# Nanobody variants against a bacterial DUF5615 domain-containing protein

Target, a bacterial DUF5615 domain-containing protein: MKILVDVNLTPRWVGFLGEHGLVAVHWSSLGALNAKDEELLEAAIRGEYVLLTHDQDMGTLLALKQTTQPSVVLLRTSDLRPEVVGPKLVSILNDLREDLQAGALVVVEDERIRLRRLPI

Starting nanobody, numbered sequentially along the chain: EVQLVESGGRLVRTGGSLRLSCAASGSHVSDLSNGWFRQAPGKEREVVALIWKTDDYTWHADFVKGRFTISRDNAKNTVYLQMNSLKPEDTAVYYCAAYDSMSLELYWGQGTQVTVSS

Co-folded model of the target and the binder:
């Protein structure tokens, strides 16, 4: 499982995920910082990434375009720092590996995790 | 429960214009992102146009770009699709959809038939 980190999340996520055995890249290393959400989704499909984002518009695109890829992990936690939410996220990525390989939207909130298989 | 009711589909000649309406109830359209889809006989349903809840940003599929325009009237709780320069290949059932990012629910209307004659 490879992780693509959205431009609006800290690049420190790449190092954090790597320390926990997860291959990750930040969008800033692949494309323009003002890229449209569709470009990020397309890049995630081509590279076989799970997209990690805080942008609710990514979930909206999945729903309204009725796509089966890519899987998206949407952070809706009150803190987005890797040292705070990261251990929980690593646990979620490992526990939901099969769903994320099959195509899913996973929404991570402070008190709960929500999952919708794609297409929504 | 969100409900969507499409209206405005009818028979129209090639080159004509038509406006579809999608009236929402059970939620405000300002809390939803909306889309128009179409399904022609024997084909899969395809996305035509999208409008985001927060800033009215719009997206249109290439096959309708320049001809169709999605819009929203929050006061009327209604989403529109203005269709100009209609072609026979635009003949389809047109569906309104709404996505609630808080509940993660996608809602569909029952559809309205658009028929474009030569």
């Amino acid at each position: 499982m490879k992780i693509l980190v959205d431009v609006n999340l800290t690049p420190r996520w790449v190092g954090f995920l790597g320390e926990h055995g997860l291959v990750a890249v930040h969008w800033s290393s692949l494309g323009a910082l003002n890229a449209k959400d569709e470009e990020l989704l397309e890049a995630a499909i081509r590279g076989e990434y799970v997209l990690l984002t805080h942008d609710q518009d990514m979930g909206t695109l999945l729903a309204l375009k009725q796509t089966t890829q890519p899987s998206v992990v949407l952070l809706r936690t009150s803190d987005l720092r890797p040292e705070v939410v990261g251990p929980k996220l690593v646990s979620i990525l490992n526990d939901l590996r099969e769903d994320l390989q099959a195509g899913a939207l996973v929404v991570v909130e402070d008190e709960r995790i929500r999952l919708r298989r794609l297409p929504i | 429960e969100v409900q969507l009711v499409e209206s405005g589909g009818r028979l129209v000649r090639t080159g004509g214009s038509l406006r579809l309406s999608c009236a929402a109830s059970g939620s405000h359209v300002s809390d939803l992102s909306n889309g128009w889809f179409r399904q022609a006989p024997g084909k899969e349903r395809e996305v035509v146009a999208l409008i985001w809840k927060t800033d009215d940003y719009t997206w249109h599929a290439d096959f309708v770009k320049g001809r169709f325009t999605i819009s929203r009237d929050n006061a009327k709780n209604t989403v529109y699709l203005q269709m100009n320069s209609l072609k026979p290949e635009d003949t389809a059932v047109y569906y309104c959809a709404a996505y609630d990012s808080m509940s993660l629910e996608l809602y569909w209307g029952q559809g309205t038939q658009v028929t474009v004659s030569s």

All structures and outcomes here come from computed models of the complex, not from measurements.

## 1. Y99W

In the binder's CDR3, Y99 lies against target T60, A63, L64 and I120. With tryptophan in its place, the variant ranks far worse than the starting design, which stays the reference. The complex is no longer modelled reliably, perhaps because the larger ring fits poorly against the target helix.

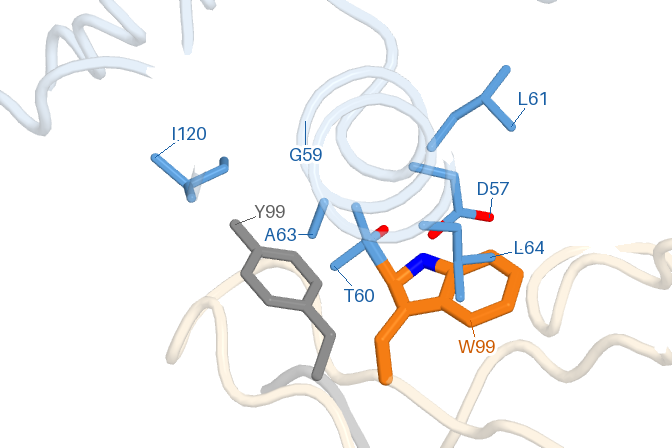
Y99W near target T60, A63, L64 and I120, with the old side chain gray, the new one orange and target residues blue. These views use one predicted model apiece and draw its polar contacts as dashes; the description keeps to bonds found in a majority of the models.

## 2. S33H

Histidine replaces S33 of CDR1, which grazes target T60 and L64. The variant comes out far behind in the prediction, with no dependable placement on the target. There may be too little room for a ring here.

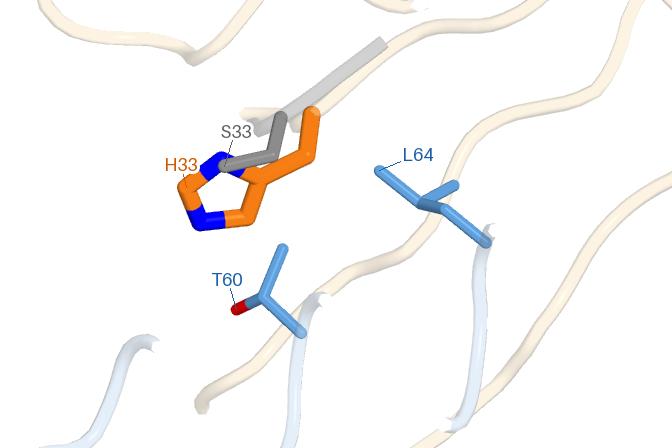
S33H beside target T60 and L64.

## 3. S103R

This mutation puts arginine at CDR3 S103, whose backbone hydrogen-bonds to target R114. The ranking hardly moves. The backbone now bonds to both R114 and R116, and binder F37 reaches target Q66, but hydrogen bonds from binder W52 to target D57 and binder W59 to target E38 disappear. Gains and losses may cancel.

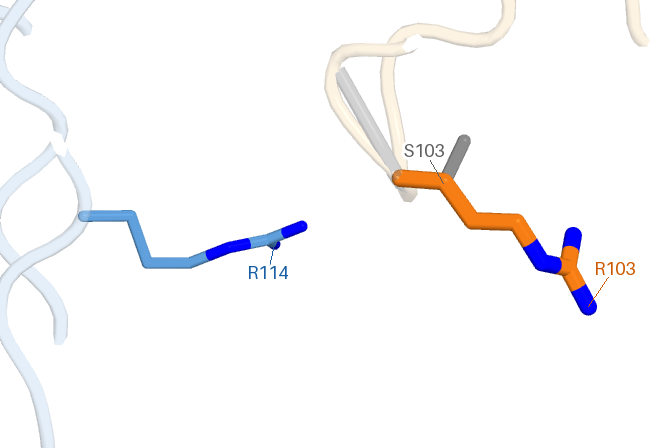
S103R with target R114.

## 4. Y99L

Leucine takes the place of binder Y99, the ring contacting target T60, A63, L64 and I120. Predicted affinity is much lower, and the binding mode becomes uncertain. Hydrophobic character alone seems insufficient without tyrosine's shape and reach.

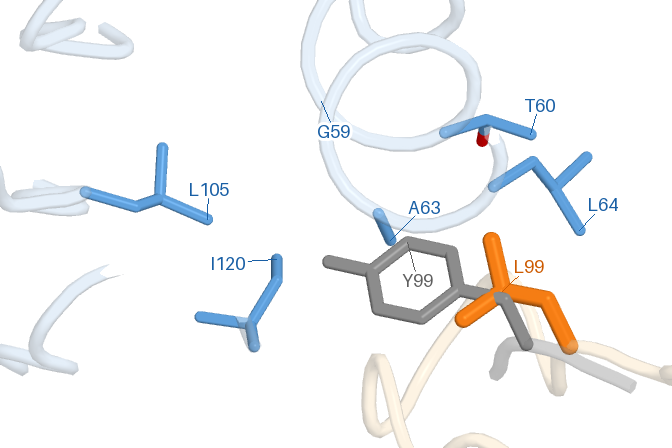
Y99L among target T60, A63, L64 and I120.

## 5. E105T

CDR3 E105, in marginal contact with target R116, becomes threonine. The variant ranks level with the reference. T105 has no consistent target partner, and two hydrogen bonds are lost: binder W52 to target D57, and the binder S103 backbone to target R114. The glutamate's charge apparently adds little in this setting.

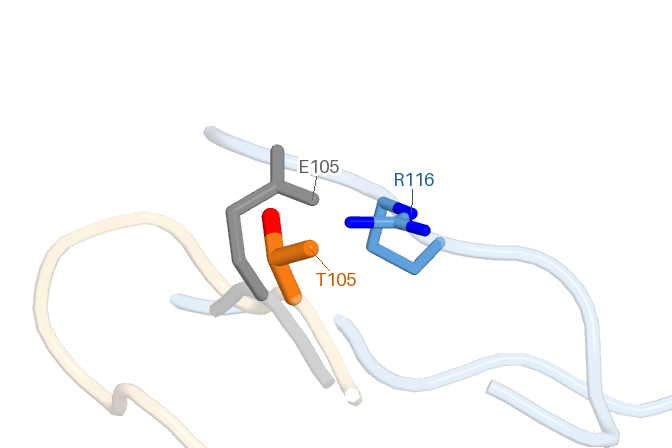
E105T next to target R116.

## 6. E105W

The same binder glutamate, at the edge of target R116, is changed to tryptophan. This variant ranks worse and yields no trustworthy arrangement of the complex. Since threonine is tolerated, bulk is a likelier cause than loss of charge.

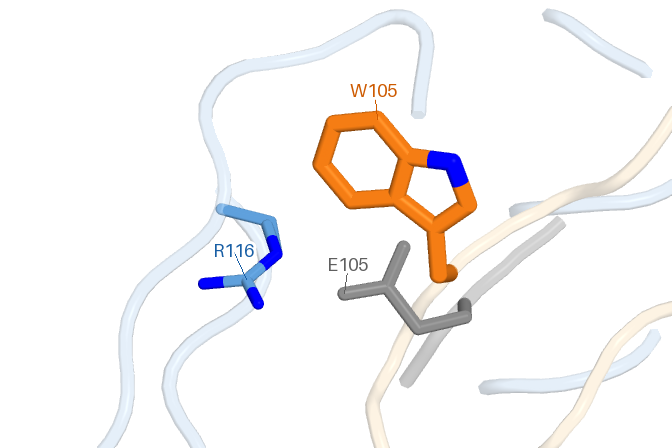
E105W next to target R116.

## 7. L106I

L106 in CDR3 rests on target I120 and is swapped for its isomer, isoleucine. Predicted affinity is essentially unchanged. I106 keeps the contact, suggesting that this hydrophobic spot accepts either branching pattern.

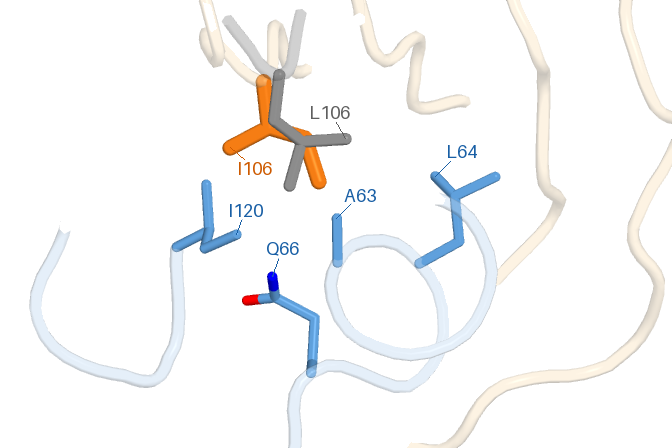
L106I with target A63, L64, Q66 and I120.

## 8. N34F

Phenylalanine replaces CDR1 N34, which only brushes target L64. The variant comes out ahead in the prediction and becomes the reference, so N34F is carried forward. F34 touches L64 just as lightly, leaving the gain unexplained by contacts. The ring might instead steady the nanobody's own structure.

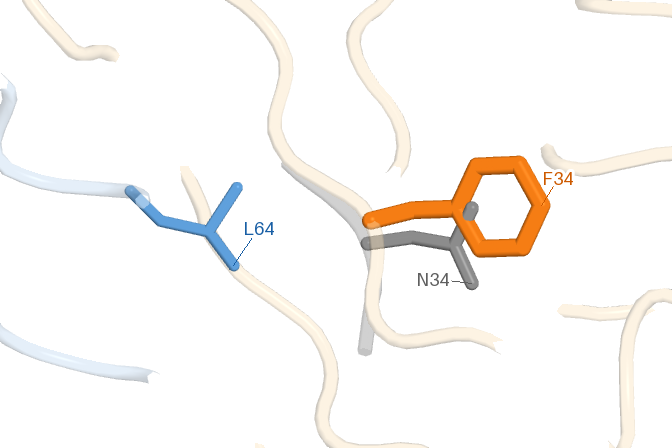
N34F near target L64.

## 9. Y99D

In the new reference, binder Y99 contacts target T60, A63 and L64. Mutating it to aspartate gives a far worse ranking and an unreliable model of the complex. A short, charged side chain probably cannot cover this largely nonpolar surface, and it is costly to remove from water.

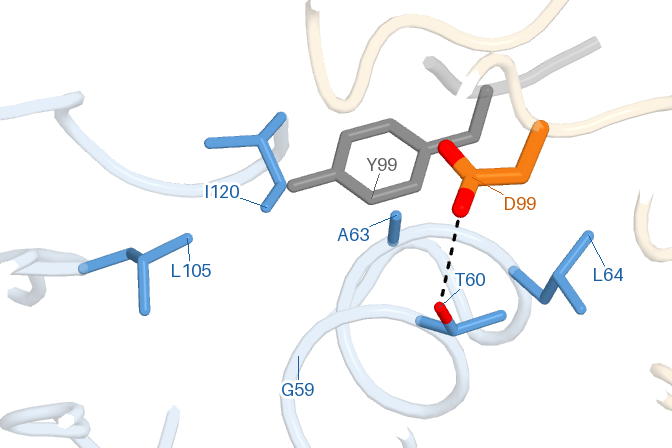
Y99D among target T60, A63, L64 and I120.

## 10. S33N

Binder S33, lightly touching target T60 and L64, becomes asparagine. Predicted affinity is lower. N33 sits more firmly against T60, but the larger amide may crowd the helix or be buried without a hydrogen-bond partner.

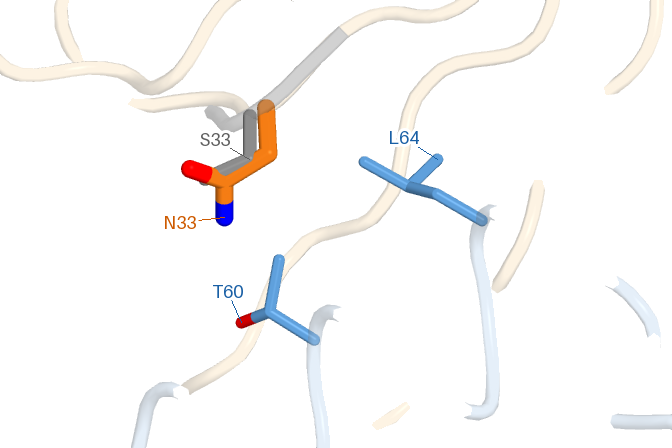
S33N beside target T60 and L64.

## 11. S101W

Tryptophan goes in at CDR3 S101, which makes a backbone hydrogen bond to target R76. The variant falls behind the reference in the prediction. W101 leans on target Q56 and R76, and the backbone bond is gone. The large ring may push the loop out of bonding position.

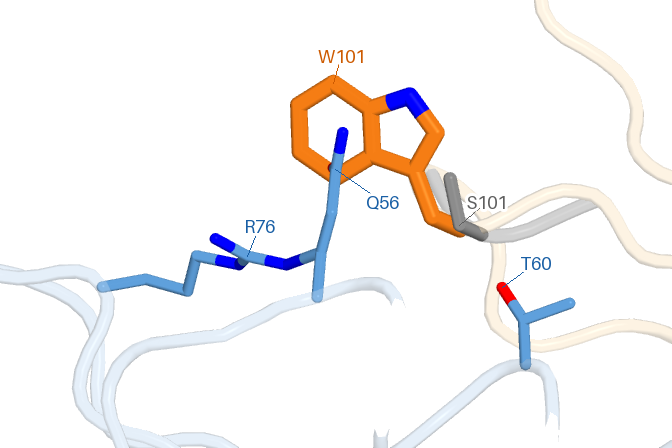
S101W with target Q56, T60 and R76.

## 12. S103T

Binder S103, now only in slight contact with target R114 and R116, is mutated to threonine. The two designs rank about equally. T103 makes backbone hydrogen bonds to both arginines, as R103 did, again without benefit. Side-chain identity seems to matter little where the main chain makes the contact.

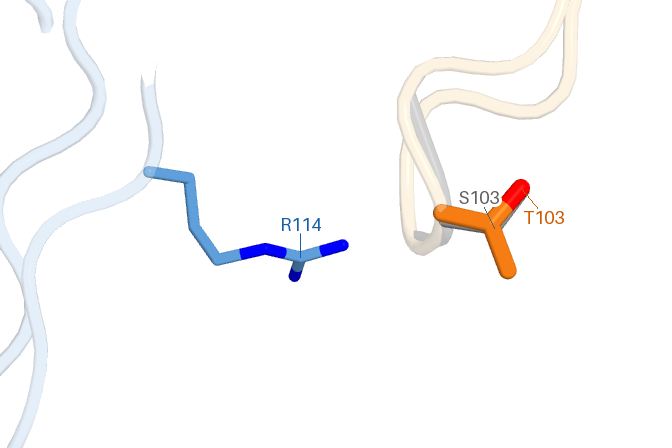
S103T with target R114.

## 13. Y99N

Asparagine replaces binder Y99 over target T60, A63 and L64. The variant lands far behind in the prediction, and its position on the target is uncertain. This neutral residue fares like aspartate, which points to loss of the tyrosine as the shared problem.

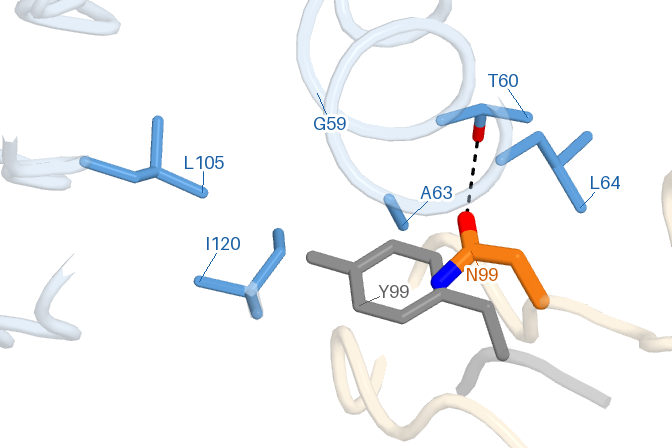
Y99N among target T60, A63, L64 and I120.

## 14. S101D

Binder S101, bonded through its backbone to target R76, becomes aspartate. Predicted affinity is much higher, and S101D joins N34F in the reference. D101 keeps the backbone bond while also lying against target Q56 and hydrogen-bonding to it. Unlike tryptophan, a compact acceptor seems to suit this polar site, and its negative charge may complement R76, although no salt bridge is seen.

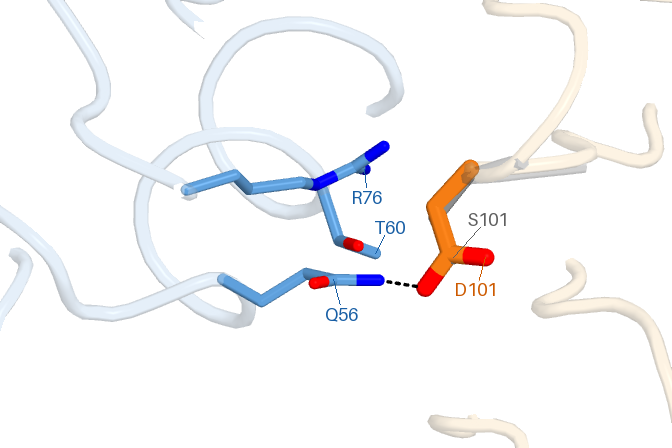
S101D with target Q56, T60 and R76.

## 15. S33I

Isoleucine is tried at binder S33, which still skims target T60 and L64. The variant ranks far worse. I33 presses on both residues and binder W52 gains a hydrogen bond to target D57, but binder W59 loses target K65 and binder D101 loses its backbone bond to target R76. Added bulk here may wedge the binder away from other contacts, consistent with the histidine and asparagine results.

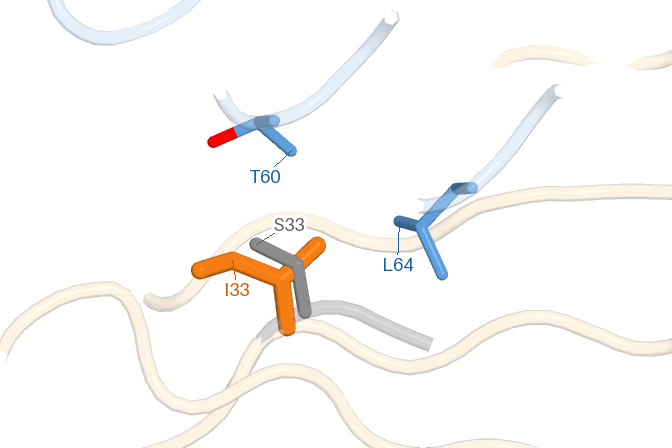
S33I beside target T60 and L64.

## 16. M102I

CDR3 M102, whose backbone hydrogen-bonds to target R114, is changed to isoleucine. The prediction shows no appreciable difference. I102 preserves the bond, which presumably does not depend on the methionine side chain.

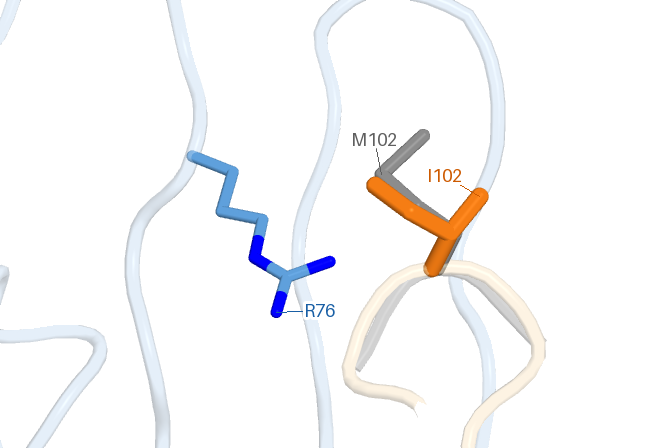
M102I near target R76.

## 17. L104A

Alanine shortens CDR3 L104, which nestles against target strand residues V107, R114 and R116 and makes a backbone hydrogen bond to R116. Predicted affinity drops sharply. A104 retains that bond but none of the packing, and binder M102 loses its backbone bond to target R114. Leucine probably anchors the loop by covering the valine and the nonpolar stems of the arginines.

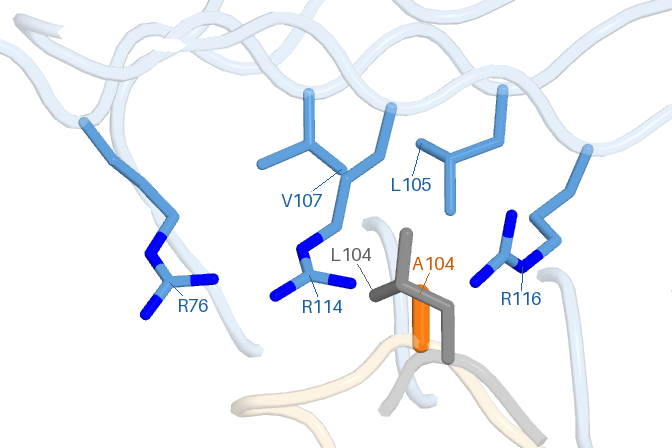
L104A facing target V107, R114 and R116.

## 18. W52L

In CDR2, W52 contacts target helix residues D57, T60 and L61. The leucine variant ranks better and becomes the reference. L52 still meets D57 and T60, while binder L50 takes up the contact with L61 and binder Y57 gains a hydrogen bond to target E38. The smaller side chain may let CDR2 settle more comfortably against the target.

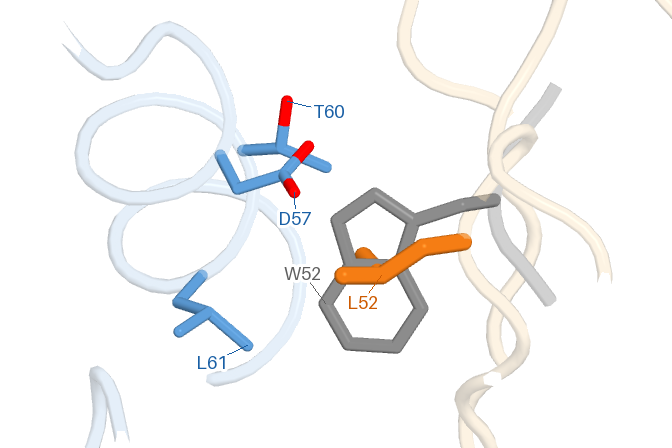
W52L with target D57, T60 and L61.

## The final design

The best design overall carries N34F, W52L and S101D. It ranks far better than the start, and its interface is predicted with confidence.

Final sequence: EVQLVESGGRLVRTGGSLRLSCAASGSHVSDLSFGWFRQAPGKEREVVALILKTDDYTWHADFVKGRFTISRDNAKNTVYLQMNSLKPEDTAVYYCAAYDDMSLELYWGQGTQVTVSS

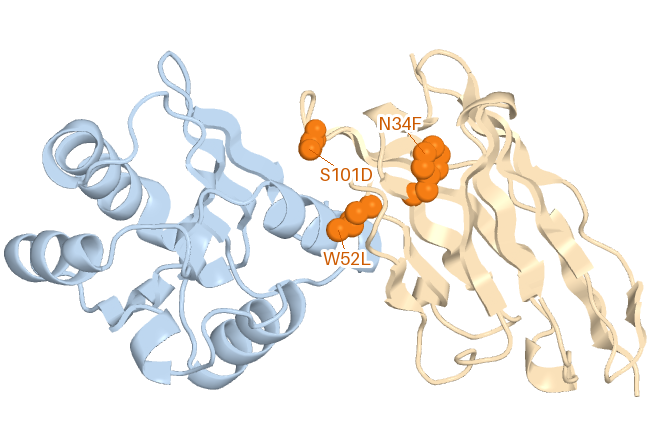
The whole final complex, with the target pale blue, the binder pale orange and the side chains changed by N34F, W52L and S101D as orange spheres.

## What the predictions favor against this target

Two CDR3 side chains appear to carry much of the interface. The predictions favor tyrosine at binder position 99, over target T60, A63, L64 and I120, where tryptophan, leucine, aspartate and asparagine all rank far worse. They also strongly favor leucine over alanine at binder position 104, against target V107, R114 and R116. Between these anchors, aspartate is the best residue tried at 101, where it keeps the backbone bond to target R76. Its hydrogen bond to target Q56 is absent from the final model, so that bond's role is uncertain.

Around this core, the models prefer serine at binder position 33, leucine over tryptophan at 52, and phenylalanine over asparagine at 34, the last for reasons the contacts do not reveal. Binder F37, V47, L50, W59 and W108 provide hydrophobic cover for target L64, K65 and Q66, though no variant tests them.

Several swaps are neutral in the predictions: M102I, S103R, S103T, L106I and E105T. The last is tested only in the starting design, and binder E105 forms a salt bridge with target R116 in the final model. The changes to avoid, according to the predictions, are replacing binder Y99, trimming L104, enlarging S33, and placing tryptophan at 101 or 105.